# Mutating a minibinder against a Proteus fimbrial protein

A phenylalanine on a β-strand, with a methionine two positions along, marks the site this minibinder faces on a fimbrial protein from Proteus. All structures and binding outcomes described here are computed predictions, not measurements.

Target sequence: MTGVAIKTKPVLARPAKEGEIITTIIKGEGVETVSEPAKEGDWVVQNICPETGNEEILVRKNKFIQRYSETDKNKIKINITSYPDNYQPFIPKGIEMNYFIVPESTPAFAMKAPWGELQRFQSGDAIVQSTTDSQDVYRIQKAAFECTYTILKPAKLAQ

Starting binder, 63 residues: MKKPKFKLVVKSKESPEEILKLYGFLFDMLHDSGNELEVEMKNYSKKEQKKFEKLLKKFLKKR

Backbone model:
Amino acid sequence: MTGVAIKTKPVLARPAKEGEIITTIIKGEGVETVSEPAKEGDWVVQNICPETGNEEILVRKNKFIQRYSETDKNKIKINITSYPDNYQPFIPKGIEMNYFIVPESTPAFAMKAPWGELQRFQSGDAIVQSTTDSQDVYRIQKAAFECTYTILKPAKLAQ
Amino acid sequence: MKKPKFKLVVKSKESPEEILKLYGFLFDMLHDSGNELEVEMKNYSKKEQKKFEKLLKKFLKKR
């Protein structure tokens, strides 16, 4: 049985430079993903998650608009001494995500998305699916999920 | 233009029954929402592949 979670933690984000490639590095794991070259209007999103090393992710223009709202730094409390140059704070829109946690018995595996992206999973990772776009399915690394998401309904296999 | 398909590649270690046990949660999530999950079974015999297809159809019908 899938659970339901929402991303609640603010992020920092900046416009991506066209053609920019973002390598997502997770503290303690190494490279999680290497993006395709950024297109005009894409965003670089930095999670505020010391546990993962504040990883950065390239987010497509349309997905960024769907997932994040502008916010005022006075309206959020984040434990950062300063914002990096050209980054601004954003708050997740709170789109409900169906999720499972990859079971402990599951060997590492890869799944190819219909848009061609190869997504790699390990036991403990979250697999999430947007409730407003059922084709928007992706992996969130375990520590990243625990750090940035709030559980609304526990998954049957995850706790 | 085609129906969106996710693809899982499985290599030879697991029996058809074990594949469904290990990865059934993917089918639960994806098929409930109209996505398709295709399983490519590398190094499996045609007999094993047909067995998996039968097991998967049964699994999806029970849901």

Each round mutates the best design so far. Mutations are always in the binder, and target residues are identified as such.

## Round 1: K5T+N35F

In the first strand, K5 grazes target K112, A113 and P114, while loop residue N35 hydrogen-bonds to the backbone of target S134. What happens with threonine and phenylalanine in their places?

The pair ranks far lower and is dropped. No reliable binding pose emerges. Losing the loop's hydrogen bond may contribute, but this round cannot separate the two mutations.

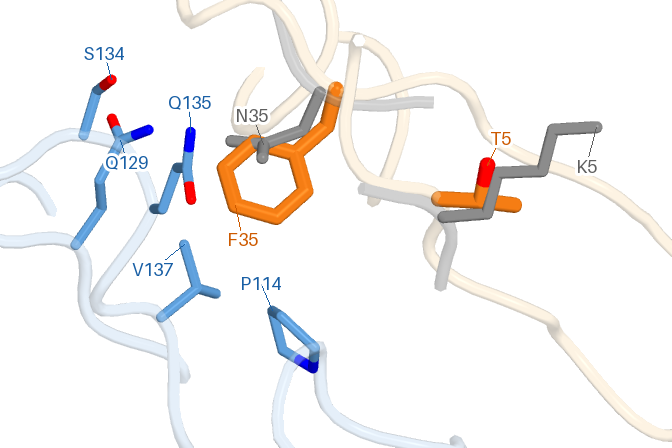
K5T+N35F, with old side chains in gray, new ones in orange, and target P114, Q129, S134, Q135 and V137 in blue. Throughout, dashed lines are the polar contacts of just the one model drawn; only those that persist from model to model count as bonds in the text.

## Round 2: K5D+K7Y

K5 makes only glancing contact, and K7 pairs backbone to backbone with target K112. What if these strand lysines become aspartate and tyrosine?

Predicted binding is essentially unchanged, so the starting design stays. D5 hydrogen-bonds to target Q135, and Y7 keeps the strand pairing, presumably because a backbone bond needs no particular side chain.

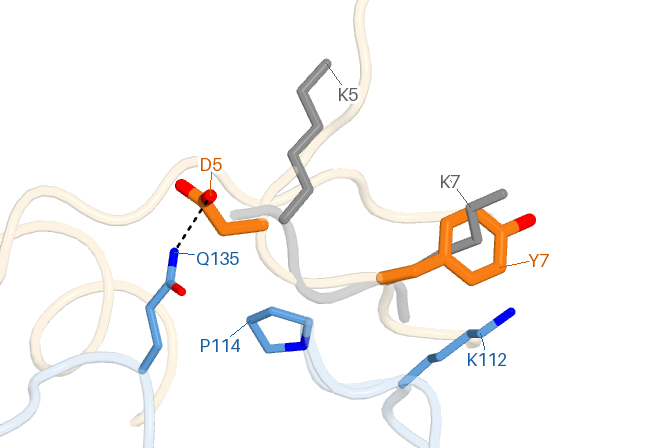
K5D+K7Y beside target K112, P114 and Q135.

## Round 3: L26F+L30F

On the first helix, L26 rests against target F109 and M111, and L30 against target M111 and V137. How do two phenylalanines compare?

They rank about level and are not kept. F26 additionally reaches target F100 and I127, while F30 keeps the same partners. Binder L22 and Y23 lose contacts, so the added bulk may simply trade packing in one place for packing in another.

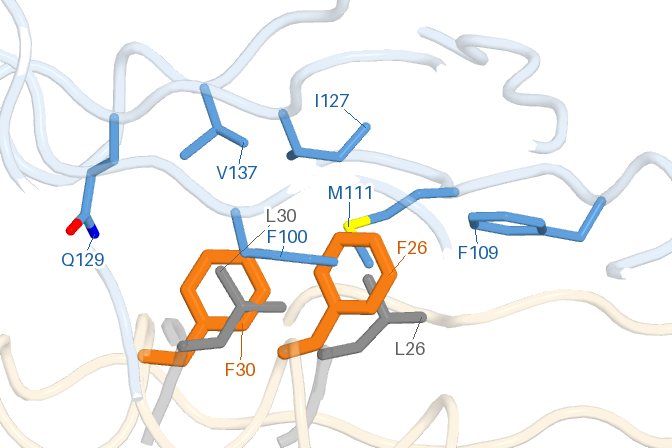
L26F+L30F among target F100, F109, M111, I127 and V137.

## Round 4: F25L+S33T

Helix residue F25 lies against target F100, V102, P103, F109 and I127, and S33 hydrogen-bonds to target Q129 and S134. What do leucine and threonine do here?

The calculation has no clear preference, and neither is retained. L25 packs against target F100 alone, while T33 keeps both bonds and adds packing with target Q129. The ring's broad contact may be worth less than it appears, or gains elsewhere may offset its loss.

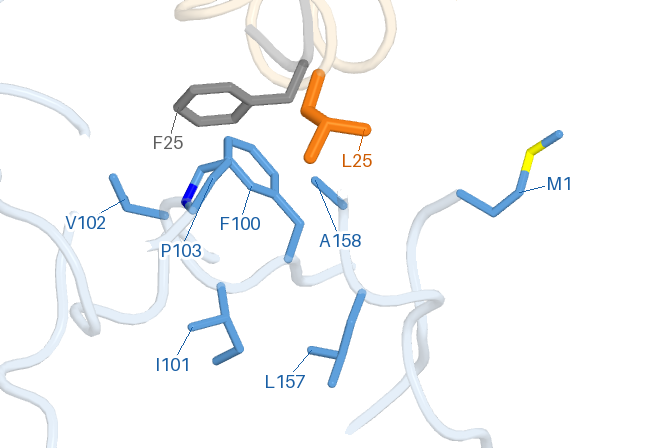
F25L near target F100, I101, V102 and P103.

## Round 5: K5L+F6L

Next to the lightly engaged K5, F6 nestles against target M111, A113, P114 and V137. How does the strand fare with leucine at both positions?

The change is predicted to diminish binding and is discarded. L5 only brushes target P114, and L6 keeps target M111 and V137 but loses the other two partners. Leucine's shorter reach could matter, although the cost may also come from position 5.

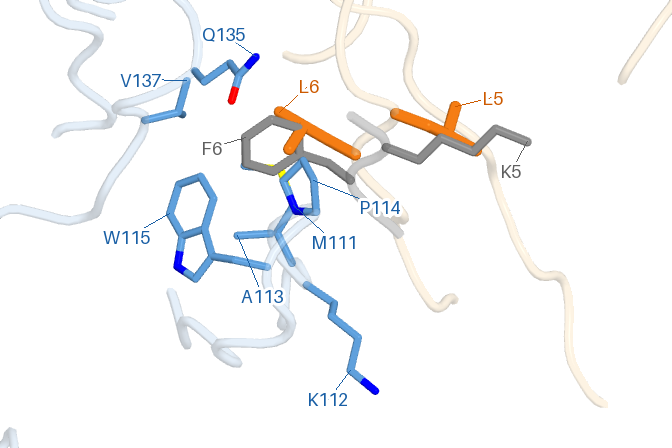
K5L+F6L facing target M111, A113, P114 and V137.

## Round 6: N35F

What happens when only N35, the loop's link to the backbone of target S134, becomes phenylalanine?

This mutant ranks lower, leaving the starting design in place. It cannot be placed on the target with confidence. A phenyl ring cannot make the amide's hydrogen bond, and in this sequence it apparently finds nothing to compensate.

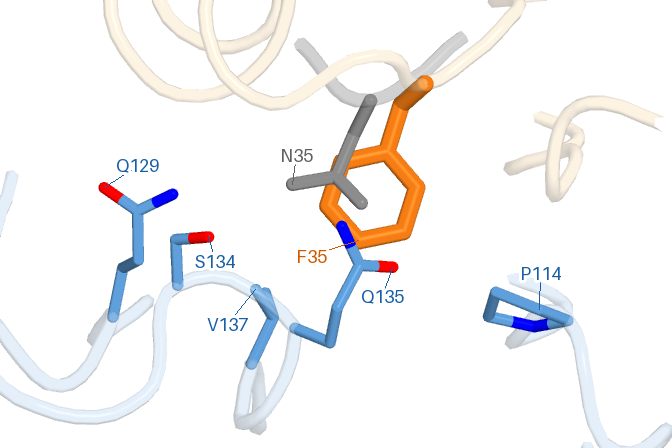
N35F with target Q129, S134, Q135 and V137.

## Round 7: D32R

D32 sits late in the first helix and has no lasting contact with the target. Does reversing its charge matter?

D32R is predicted to boost binding and becomes part of the best design so far. R32 has no stable partner either. Elsewhere, binder V9 meets target A110, binder L22 and F25 engage target T106, and binder L26 leaves target M111. The effect seems indirect, since no contact of the arginine explains it.

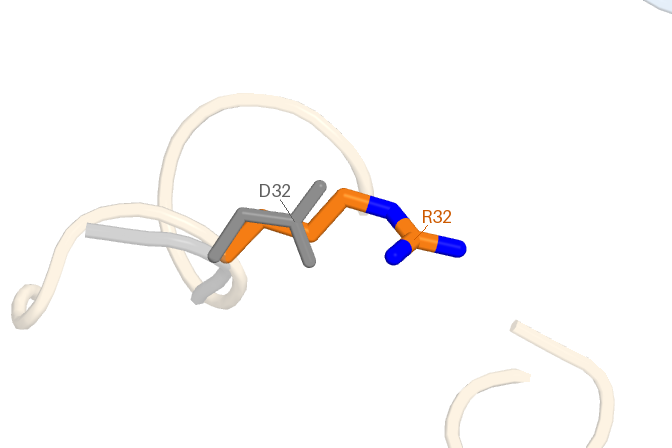
D32R, with no target residue near enough to show.

## Round 8: Y23Q+L26G

Helix residue Y23 leans on target T106 and F109, and L26 shares that phenylalanine. What follows from substituting glutamine and glycine?

The calculation strongly disfavors the pair, which is set aside without a dependable pose. Both mutations remove nonpolar surface from target F109, and glycine tends to destabilize helices, so either could be responsible.

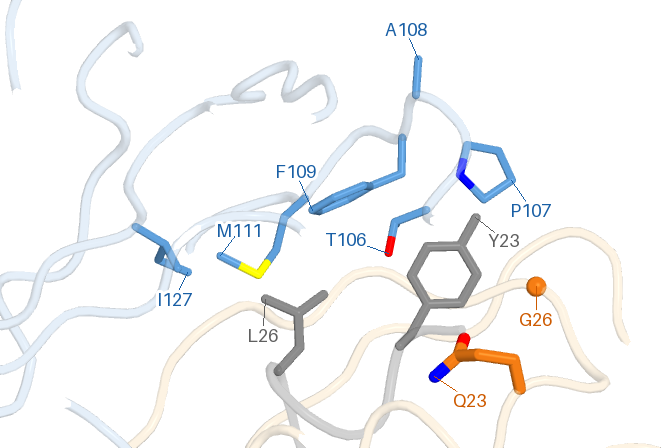
Y23Q+L26G laid onto the earlier design's pose, near target T106, P107, F109 and M111.

## Round 9: L22S+L37R

Helix residue L22 touches target P107 and bonds through its backbone to target T106, while L37, in the second strand, contacts target M111. How do serine and arginine fare?

Together they are expected to hurt, so both leucines stay. S22 only skims its former partners, R37 finds no steady partner, and binder M29 loses some packing. Reduced hydrophobic contact is a plausible cause, but it cannot be assigned to one position.

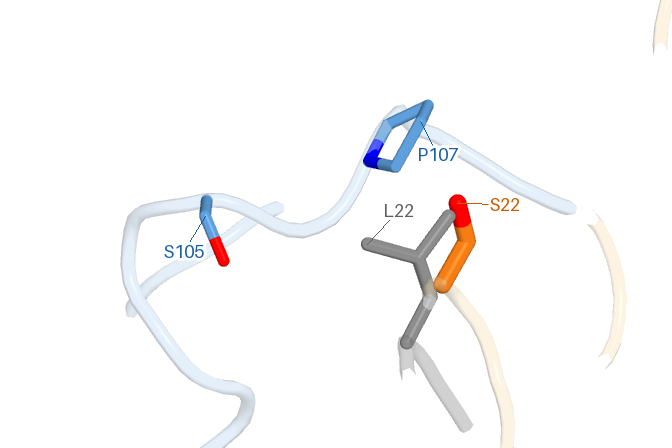
L22S beside target S105 and P107.

## Round 10: F25L+L26D

F25 now spans target F100, V102, P103, T106 and F109, and L26 also meets target F109. What if these helix neighbors become leucine and aspartate?

The design ranks far lower and is not carried forward. Its pose is uncertain. Since F25L is tolerated in round 4, suspicion falls on D26, whose charge would be costly to bury against an aromatic ring.

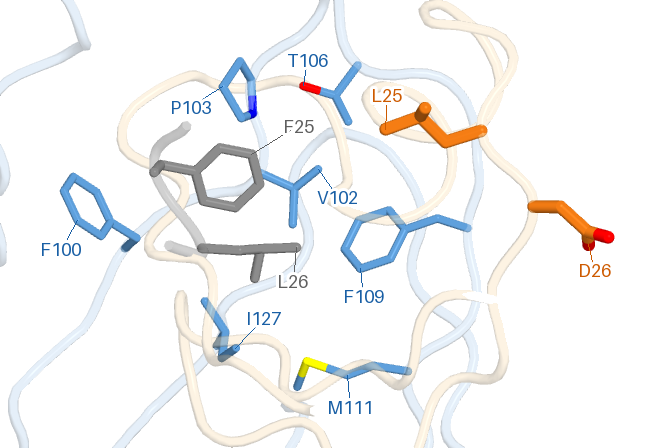
F25L+L26D laid onto the earlier design's pose, by target F100, P103, T106 and F109.

## Round 11: K7D+N35F

Strand residue K7 pairs with the backbone of target K112, and loop residue N35 bonds to that of target S134. What comes of combining aspartate and phenylalanine?

The combination ranks higher and becomes the best design so far. The binder shifts, with F35 settling against target F100, Q129 and V137 while D7 preserves the strand pairing. Binder F6 gains target F109 and I127, and binder Y23 gains target P107.

N35F alone ranks lower in round 6, so context matters: K7D, the intervening D32R, or both may allow a pose that accommodates the ring. Aspartate may also suit the positive charge of target K112 better than lysine does.

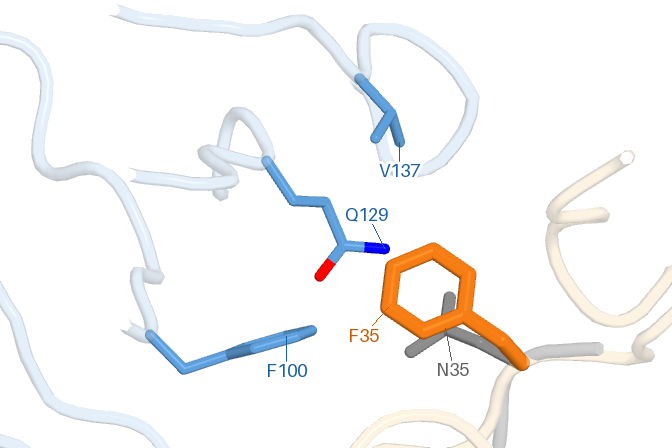
N35F against target F100, Q129 and V137, with the old binder laid onto the new pose.

## Round 12: K3R+K5S

K3 in the opening loop and K5 in the strand each just brush target Q135. What is the effect of arginine and serine?

Predicted binding diminishes sharply, and both lysines are kept. No trustworthy pose is found, and the faint original contacts do not account for so large a loss.

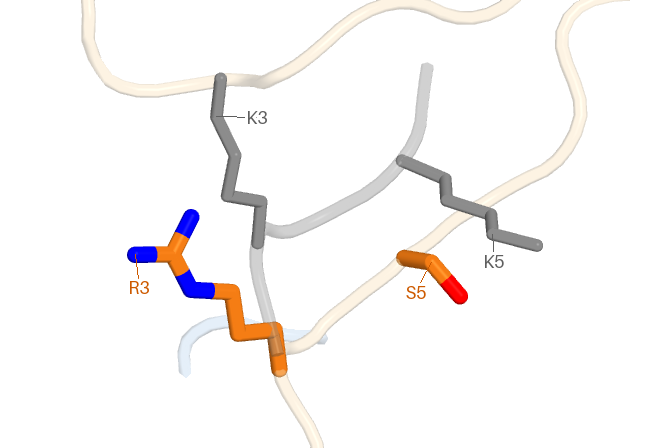
K3R+K5S, with no target residue within drawing range.

## Round 13: F6V

Strand residue F6 now sits among target F109, M111, I127 and V137. How does the smaller valine compare?

It is expected neither to help nor to hurt, and F6 remains. V6 retains only target M111, but binder L8 joins it there and binder Y23 reaches target A108. This repacking may compensate for the ring and for a lost salt bridge between binder E40 and target K112.

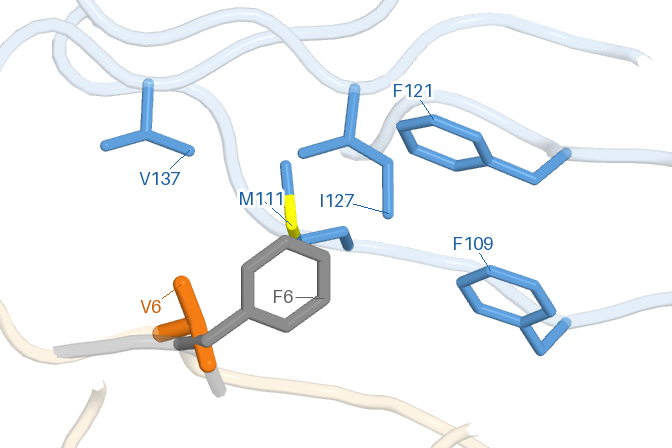
F6V among target F109, M111, I127 and V137.

## Round 14: S33G

Near the end of the first helix, S33 lightly touches target M1, T2 and F100. What does removing its side chain do?

Glycine is disfavored by the calculation and is not adopted. The pose moves, and the G33 backbone bonds to target S134. Binder Y23 gains contacts, but binder F6 loses target F109 and I127, and binder L22 loses target P107. A more flexible helix end may permit this less favorable arrangement.

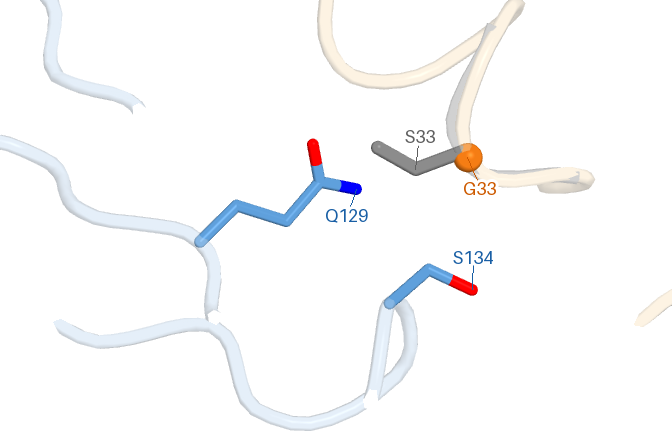
S33G near target Q129 and S134, with the old binder laid onto the new pose.

## Round 15: L22Q+F25D

Helix residues L22 and F25 rest on target P107 and P103, respectively. What happens when they become glutamine and aspartate?

The calculation favors this pair, making it the best design so far. Q22 and D25 keep the same proline contacts. Binder P4 gains target S134, binder M29 gains target I101, and the backbone of binder K5 bonds to target Q135. Positions 22 and 25 may be partly exposed in this pose, letting polar side chains touch the prolines while their tips stay in water. Neither mutation can be credited alone.

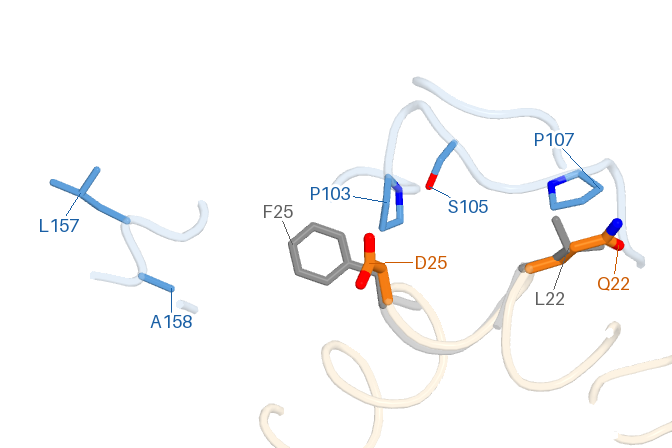
L22Q+F25D alongside target P103, S105 and P107.

## Round 16: Y23L

From the helix, Y23 contacts target T106, P107 and F109 and hydrogen-bonds to the backbone of target A108. How does leucine do in its place?

Y23L is expected to hurt greatly, so tyrosine stays. L23 still meets target T106 and F109 but loses the proline contact and the hydrogen bond, and binder P4 and K5 give up their newly gained contacts. Tyrosine's combination of a broad ring and a hydroxyl probably suits this spot.

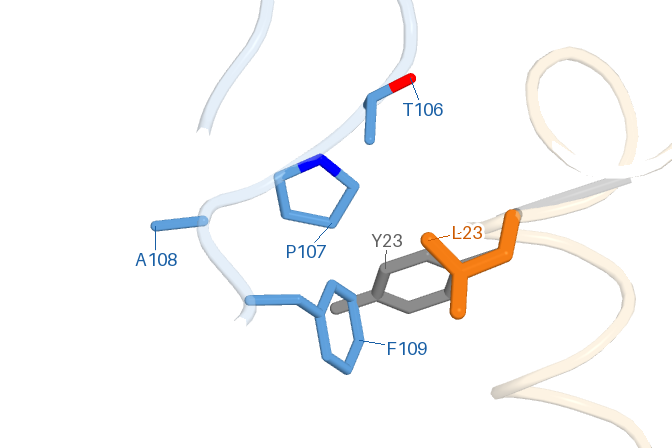
Y23L against target T106, P107, A108 and F109.

## Round 17: K5T+E36D

K5 bonds through its backbone to target Q135, while E36 in the second strand has no persistent target contact. Do threonine and aspartate change the ranking?

It stays about the same, and the mutations are left out. T5 keeps the bond and D36 remains unengaged, which suggests that neither original side chain contributes much in this design.

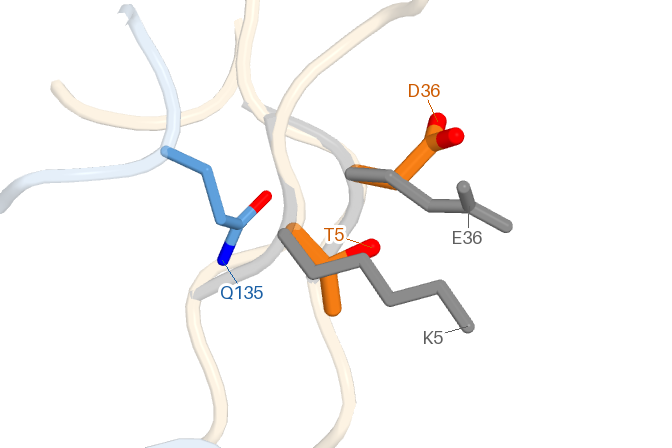
K5T+E36D with target Q135.

## Round 18: D25N+L26M

On the helix, D25 touches target P103, and L26 fits against target P103, T106 and F109. What results from asparagine and methionine?

The pair is predicted to diminish binding substantially and is dropped. N25 has no steady contact, while M26 lies against target F100 and F109. Both have let go of the target loop around P103, a possible cause, though their separate effects are unknown.

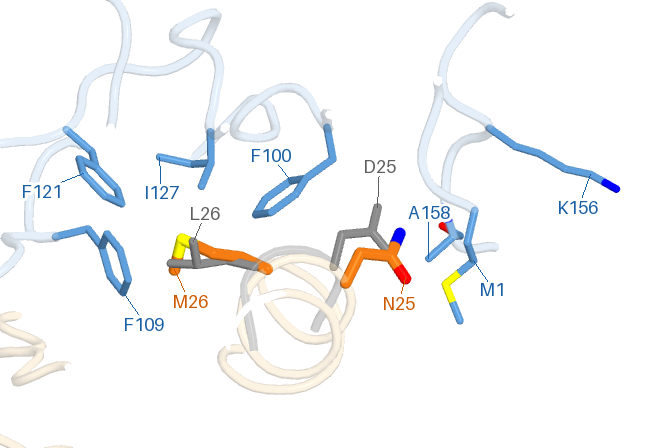
D25N+L26M near target F100, F109 and I127, with the old binder laid onto the new pose.

## The final design: K7D+L22Q+F25D+D32R+N35F

The best design overall is the one from round 15. It ranks far higher than the start, and its interface is predicted with confidence.

Final sequence: MKKPKFDLVVKSKESPEEILKQYGDLFDMLHRSGFELEVEMKNYSKKEQKKFEKLLKKFLKKR

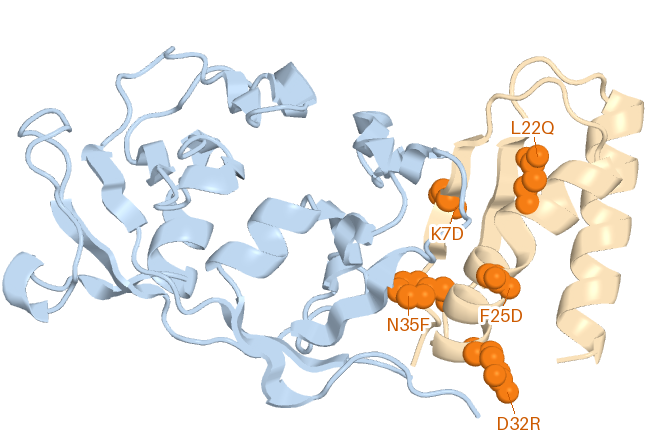
The whole final complex, with the target pale blue, the binder pale orange, and side chains that differ from the start as orange spheres.

## What does this target want from a binder?

The predictions favor a strand and a helix that together cover the hydrophobic surface around target F100, F109, M111 and V137. The strand pairs through the backbones of binder positions 7 and 9 with target K112 and A110. That pairing survives with lysine, tyrosine or aspartate at position 7, while position 6 supplies nonpolar packing with either phenylalanine or valine.

On the binder's helix, the clearest preference is for tyrosine at 23, packing against target F109 and bonding to the nearby backbone. Position 26 appears to need a hydrophobic side chain of suitable shape: leucine is retained and phenylalanine is tolerated in the starting pose, whereas pairs containing glycine, aspartate or methionine rank far lower. Glutamine at 22 and aspartate at 25 are favored together beside the target's prolines. Arginine is favored at 32 and touches target M1 in the final model. In the following loop, phenylalanine at 35 is favored only in designs that also carry D7 and R32.

The calculations argue against replacing binder Y23, putting glycine at 33, or stripping nonpolar cover from target F109. They also advise care with the lysines at binder positions 3 and 5, whose joint replacement is costly despite their faint contacts.